# Designing a minibinder for [ribosomal protein bS18]-alanine N-acetyltransferase

The target is [ribosomal protein bS18]-alanine N-acetyltransferase from Bacillota.

Target sequence: MNLLIRKMNEEDIEAVTALEAASFTTPWSKDAFTSSLKDSNYRFYVAYDGDIHIGTVGFTLTKPEADISNVCVSTSYRRQGIAYKLLAYGMEDTSKEGITDFTLEVREGNKSAIGLYEKLGFESAGIRKNFYSNPVENALIMWKK

Starting minibinder sequence: MSREERKAILRELVKEIVRRVAEAKDYEEFRRIFHEALDEIWEEYPLDKETFLELKRLARRAIRKKLQ

Predicted structure:
Amino acid sequence: MNLLIRKMNEEDIEAVTALEAASFTTPWSKDAFTSSLKDSNYRFYVAYDGDIHIGTVGFTLTKPEADISNVCVSTSYRRQGIAYKLLAYGMEDTSKEGITDFTLEVREGNKSAIGLYEKLGFESAGIRKNFYSNPVENALIMWKK
Amino acid sequence: MSREERKAILRELVKEIVRRVAEAKDYEEFRRIFHEALDEIWEEYPLDKETFLELKRLARRAIRKKLQ
């Protein structure tokens, strides 16, 4: 694998939109990603294997806090540490801008994702009941401070 | 819920969050009040996830403008 991780730019929009649509029930649109690249409060990071887009992560900045969203890795590339590396890269990069605290929501039953976030230093901080649908499920609120 | 009704509810909830955080004396209290307000709103209002996430984004934007 020839792994590259970097900030998203306009050339990535088609690939990012495609992975988003394949990964989430209510995906961001192409226009939403386009608009976000012009908004100084969003940071998106992309992972590639050569020319193949394989992962995306989004950060919404409210200094010194950031919300993490849109975390996805192509199904063919899962369990290879790509999500960890992508998140760590984005957290380090946003930290250079004064971000010290990160938060996210995750399905309470998603043990794989929870374990990943714990390895990154996140801890459980509460629950939002019935936050997710299809199926209905609680969100676990996690923070890294 | 219509788009216009959603916008009106979001504006009122953002105002409530801003009003509550205005009482904070330092960053740690500000953070606590902000996130407690979001948790309470989720429990008290019949918002779907997308609307709640929009509320959070709008509230964060409003807070950034207030701190300028």

All structures and binding effects described here are predicted by computation, and none comes from a laboratory measurement.

## Helix 3 and the target's strands

What does R60D do to the starting design?

The mutant is inferior by the score. In the starting design, Arg60 on the binder's helix 3 rests against the target's Thr62 and forms salt bridges with its Glu65 and Asp67. With aspartate there, no reliable bound arrangement is predicted. The likely cause is that a negative charge now faces the acidic side chains that the arginine paired with. The starting design remains the reference, the design on which each mutant is built and against which it is judged.

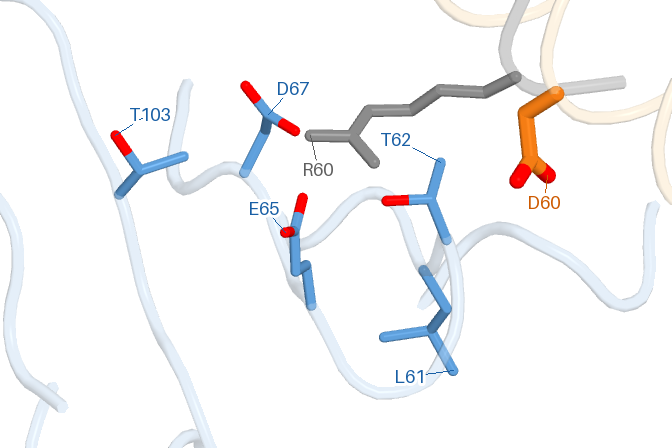
R60D is shown near the target's Thr62, Glu65 and Asp67, with the old side chain gray, the new one orange and target residues blue. In every panel, a dashed line is a polar contact in that particular model; some don't hold up in repeat predictions, and the text doesn't count them.

How does E43K + R64K compare with the reference?

The predicted effect is neutral, and neither change is kept. Glu43 on binder helix 2 only grazes the target's Lys129, and lysine in its place finds no lasting partner. Arg64 on helix 3 lies against the target's Asn41 and Thr62, with hydrogen bonds to Thr62 and the Leu61 backbone. Lys64 makes just a hydrogen bond to Asn41, which suggests that the arginine's contacts are worth less than they appear.

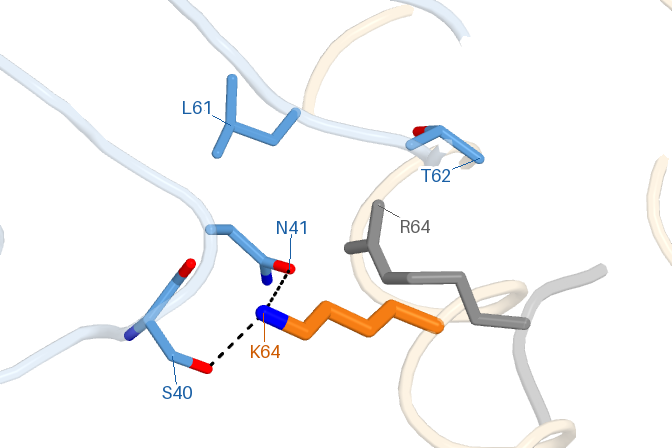
R64K is shown with the target's Asn41, Leu61 and Thr62.

## Where helices 2 and 3 meet the target

What follows from F30W + E50D?

This mutant is far superior by the score and becomes the reference. Phe30 on binder helix 2 has no stable contact with the target, whereas the larger Trp30 reaches the target's Thr62 and Glu65. Nearby, the binder's Tyr27 gains packing against the target's Glu65 and Asp101 and a hydrogen bond to Asp101, although binder Arg31 loses its salt bridge to Glu65.

On helix 3, Asp50 touches and hydrogen bonds to the target's loop residue Thr26, just as Glu50 does. The new contacts make tryptophan the more plausible source of the gain, but the two changes are not tested apart.

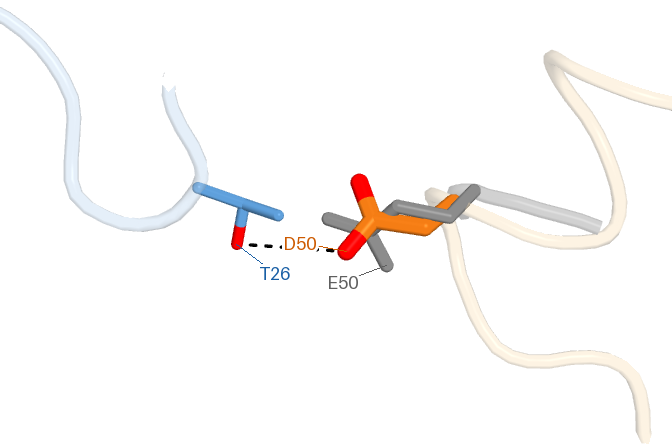
E50D is shown beside the target's Thr26.

What happens with W30H?

The predicted effect is strongly negative, so Trp30 stays. Histidine fails to maintain the packing against the target's Thr62 and Glu65. The binder's Tyr27 also stops packing against the target's Glu65 and Asp101, and binder Arg60 loses a hydrogen bond to Thr62. Since neither histidine nor phenylalanine holds a steady contact here, it probably takes the broad indole ring to span the gap and steady the neighboring side chains.

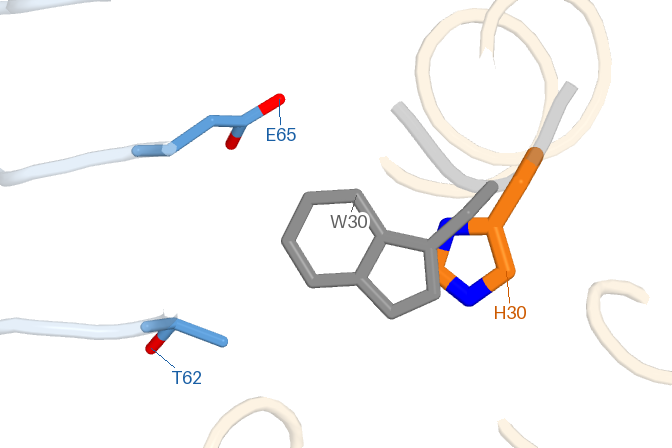
W30H is shown with the target's Thr62 and Glu65.

How does R64S fare?

It is superior by the score and is carried forward. Serine gives up the arginine's contacts with the target's Asn41 and Thr62 but retains the hydrogen bond to the Leu61 backbone. The binder's Arg60 gains packing against the target's Thr60, while binder Arg31 loses its packing against Lys145. One reading is that a small polar side chain lets helix 3 settle against the strand without the cost of pinning down a long, flexible one.

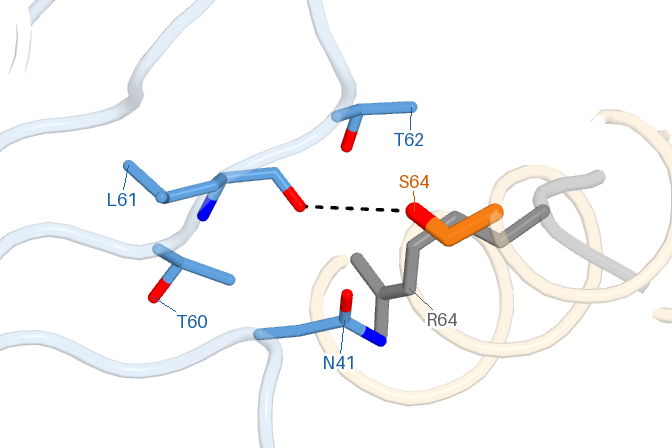
R64S is shown among the target's Asn41, Thr60, Leu61 and Thr62.

What is the effect of R31E + K56R?

The predicted effect is negative, and the reference stands. Arg31 on binder helix 2 forms a salt bridge with the target's Asp101 and leans on Trp143, though it sits near the positive Lys145. Glu31 keeps the Trp143 contact and pairs with Lys145, but brings its negative charge close to the target's Glu65 and Asp101.

On helix 3, Arg56 preserves the lysine's salt bridges to the target's Asp67 and Glu105, while no longer packing against Asp67. Repulsion at position 31 is the likelier problem, but the pair cannot establish that.

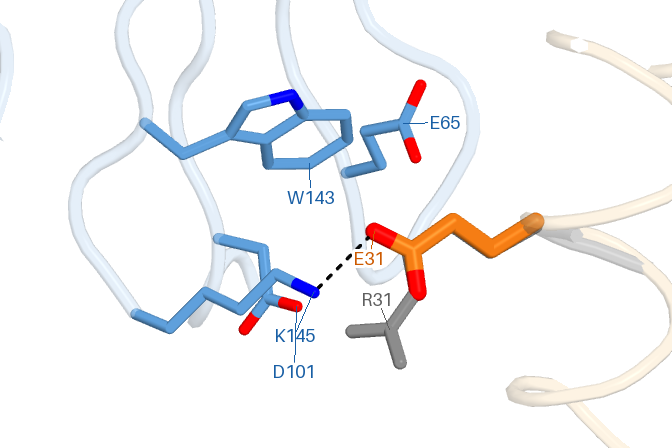
R31E is shown with the target's Glu65, Asp101, Trp143 and Lys145.

Where does R57D + R60Q leave the design?

The mutant is far inferior by the score and is set aside. Both changes are on binder helix 3. Arg57 lies against the target's Trp28 and Tyr42, and the short Asp57 replaces that packing with a hydrogen bond to Tyr42. Gln60 still touches the target's Thr62 and hydrogen bonds to Asp67, but a neutral amide cannot reproduce the salt bridges to Glu65 and Asp67.

The binder's Tyr27 also loses packing against the target's Glu65 and Asp101. Either change could be responsible, although the result agrees with R60D in pointing to a need for positive charge at position 60.

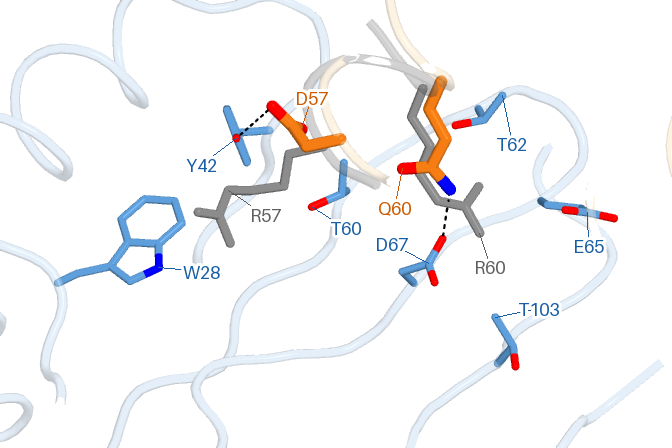
R57D + R60Q is shown with the target's Trp28, Tyr42, Thr62, Glu65 and Asp67.

What does R31L bring?

Its predicted effect is strongly negative, and Arg31 is retained. Leucine touches the target's Glu65, but the salt bridge to Asp101 and the packing against Trp143 disappear. The binder's Tyr27 loses its hydrogen bonds to both Glu65 and Asp101 as well. Neither leucine nor glutamate can pair with Asp101, so the arginine's charge and reach probably help to organize this acidic patch.

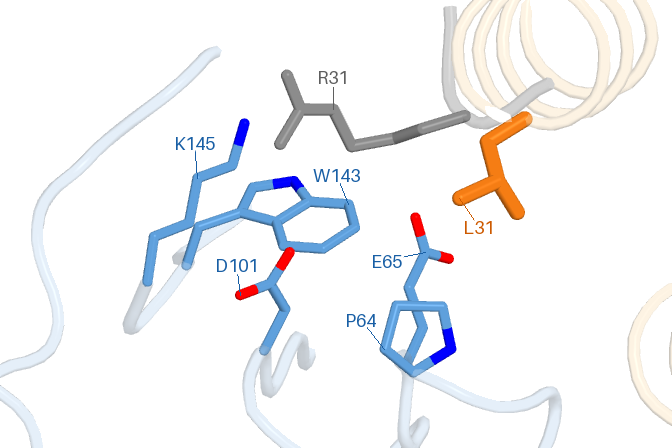
R31L is shown near the target's Glu65, Asp101 and Trp143.

## Around the target's Arg128 and Phe131

How does the design respond to K49Q?

The two designs are about level by the score, so Lys49 stays. At this position on binder helix 3, lysine and glutamine both rest against the target's loop residues Phe131 and Tyr132. The contact seems to depend on a side chain lying along the aromatic rings, with little need for a charge.

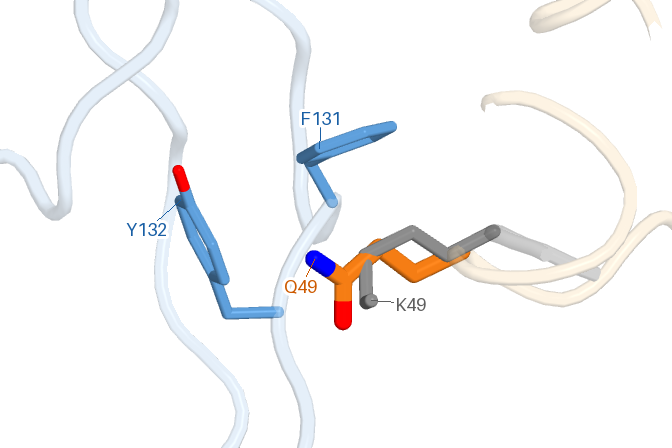
K49Q is shown beside the target's Phe131 and Tyr132.

What comes of L38F?

The mutant is inferior by the score and is not adopted. Leucine and phenylalanine at this helix 2 position both only brush the target's Arg128, so the ring adds no real contact. Elsewhere, binder Arg60 gains packing against the target's Glu65, and binder Lys56 loses packing against Asp67. These small shifts do not clearly explain the decline.

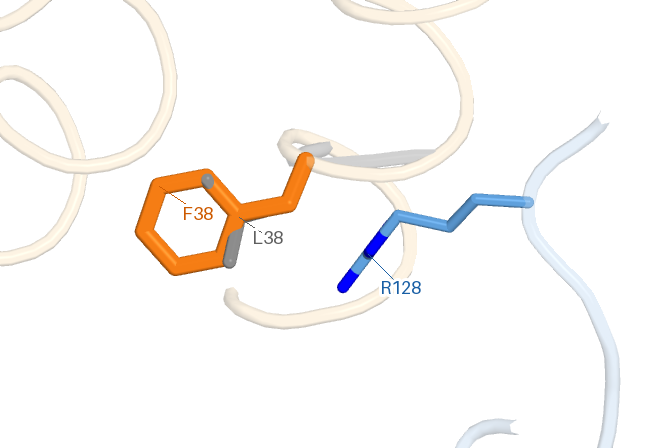
L38F is shown with the target's Arg128.

How does L53F + R61S turn out?

The predicted effect is strongly negative, leaving the reference as it is. On binder helix 3, Phe53 keeps the leucine's contact with the target's Phe131 and also presses against Glu105. Further along, Arg61 forms a salt bridge with the target's loop residue Asp39, whereas Ser61 scarcely reaches Asp39 or Asn41. The lost charge pair, a bulky ring crowding an acidic side chain, or both could account for the result.

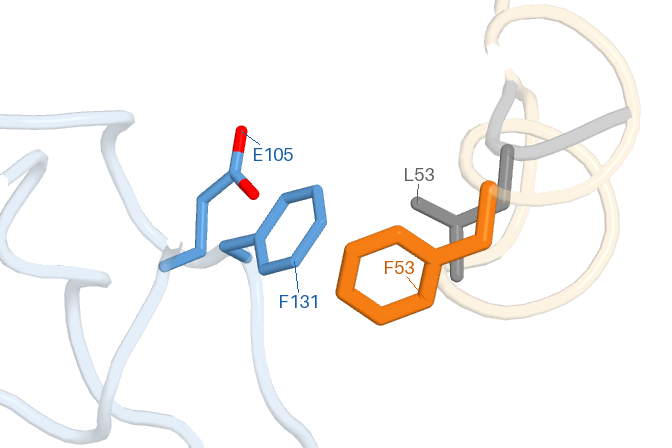
L53F is shown with the target's Glu105 and Phe131.

## The contact face and its margins

What does E12A + R57P do?

By the score it is far inferior, and both changes are dropped. Position 12 on binder helix 1 has no steady target contact as either glutamate or alanine. Pro57 touches the target's Thr60 but abandons the arginine's packing against Trp28 and Tyr42. The binder's Tyr27 also loses its contacts with the target's Asp101 and its packing against Glu65.

Proline lacks the backbone NH needed for helical hydrogen bonding, so it may distort helix 3. That makes it the stronger suspect, though it is not tested alone.

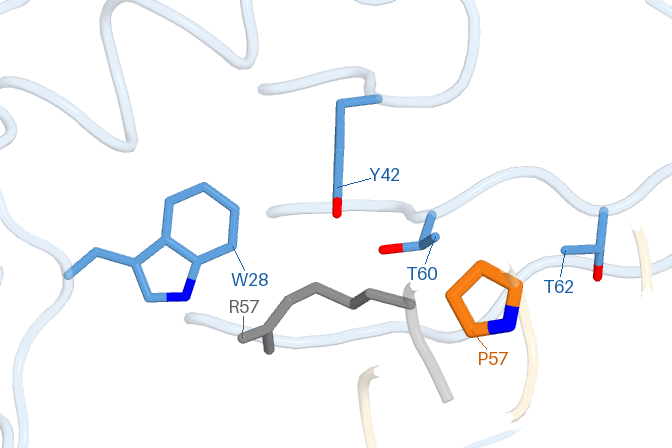
R57P is shown with the target's Trp28, Tyr42 and Thr60.

How does E44N compare?

The predicted effect is negligible, and the change is not kept. Neither glutamate nor asparagine at this helix 2 position holds a contact with the target, which probably explains why removing the charge matters so little.

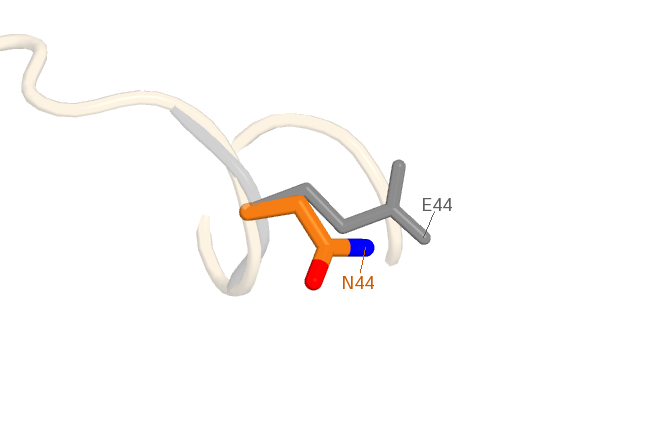
E44N is shown with no target residue near enough to be drawn.

What is the outcome of L67R?

The predicted effect is positive, and this mutant becomes the reference. Leu67, near the end of binder helix 3, hardly touches the target's loop residue Lys63. Arginine forms a hydrogen bond to that residue's backbone, plausibly securing the end of the helix. The gain comes even though binder Trp30 loses its packing against the target's Glu65.

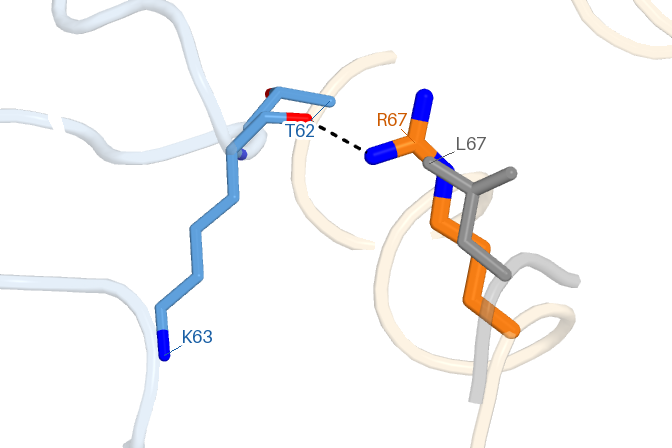
L67R is shown beside the target's Thr62 and Lys63.

What happens with E36A + L53E?

The mutant roughly ties with the reference by the score and is not carried forward. Position 36 on binder helix 2 has no lasting target contact before or after. Glu53 still lies against the target's Phe131, but places a negative charge near its Asp67 and Glu105, and binder Arg60 loses its salt bridge to Asp67. The contacts suggest a penalty that does not appear, so either it is small or the alanine offsets it.

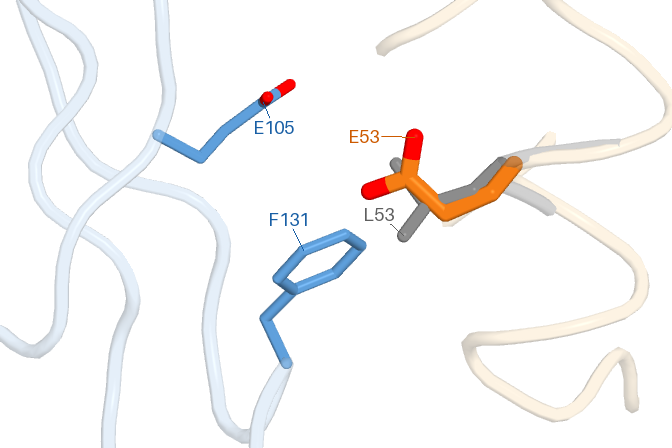
L53E is shown with the target's Glu105 and Phe131.

How does H35M + S64L fare?

It is far inferior by the score, so His35 and Ser64 remain. His35 on binder helix 2 hydrogen bonds to the target's Glu65 and packs against Glu65 and Trp143. Methionine keeps only the Trp143 contact. Leu64 touches the target's Asn41 and Thr62 but loses the hydrogen bond to the Leu61 backbone, and binder Arg60 no longer packs against Thr60.

Both changes trade a hydrogen bond for nonpolar contact, which appears a poor exchange on this polar surface. Their separate shares of the loss are unknown.

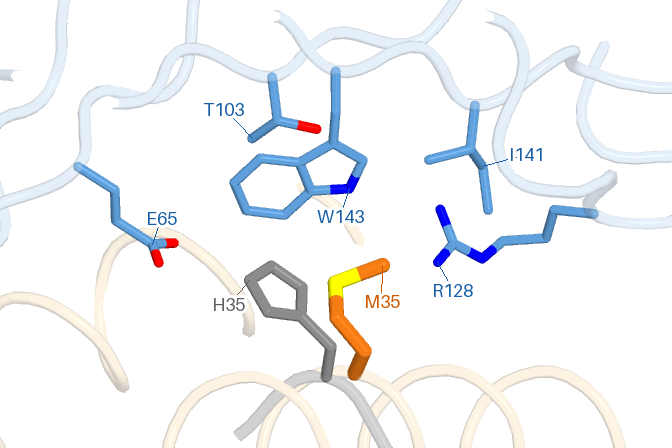
H35M is shown with the target's Glu65 and Trp143.

What does L53Q do?

The predicted effect is neutral, and Leu53 is retained. Glutamine preserves the contact with the target's Phe131, although binder Arg60 loses its salt bridge to Asp67. Together with the glutamate mutant, this suggests that position 53 accepts a polar side chain of moderate size that can still lie against the ring.

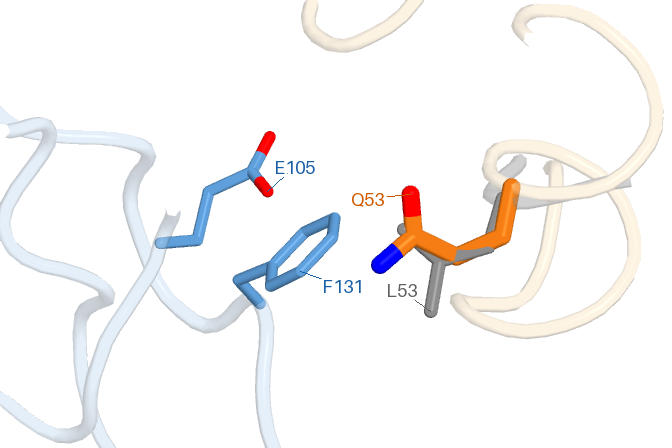
L53Q is shown beside the target's Glu105 and Phe131.

## What the target wants from a binder

The best design carries F30W + E50D + R64S + L67R. It is far superior to the starting design by the score, and its interface is predicted with confidence.

Final minibinder sequence: MSREERKAILRELVKEIVRRVAEAKDYEEWRRIFHEALDEIWEEYPLDKDTFLELKRLARRAISKKRQ

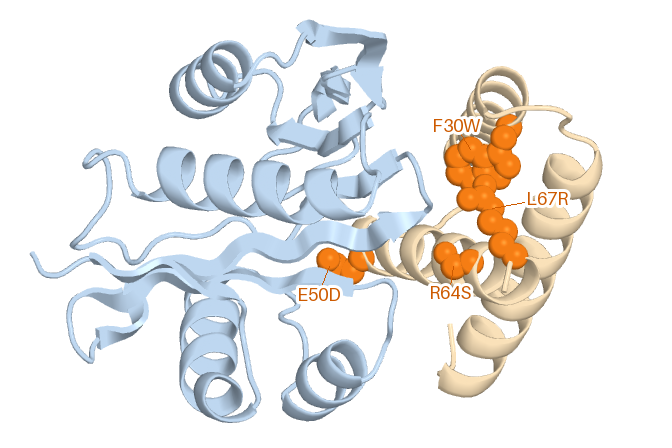
The whole final complex is shown with the target pale blue, the binder pale orange and the side chains that differ from the start as orange spheres.

The predictions favor positive and hydrogen-bonding side chains facing the target's acidic strands. Binder Arg60 pairs with the target's Glu65 and Asp67, Arg31 with Asp101, and Lys56 with Asp67 and Glu105, while binder Tyr27 and His35 add hydrogen bonds to this patch. The evidence is most direct for the arginines at 31 and 60, and for a large tryptophan at 30 against the target's Thr62.

Along helix 3, the predictions favor a small serine at 64 and an arginine at 67, each bonding to target backbone. Binder Arg57, against the target's Trp28 and Tyr42, and Arg61, paired with the target's Asp39, look worth keeping, though each is changed only as part of a pair. Around the target's Arg128 and Phe131, the binder's Asp39, Trp42 and Phe52 make contacts that go untested, while positions 49 and 53 both accept glutamine.

The predictions argue against acidic or neutral replacements for the arginines at 31 and 60, a smaller ring at 30, and phenylalanine at 38. Less certainly, they also disfavor proline within helix 3 and nonpolar replacements for the hydrogen-bonding residues at 35 and 64.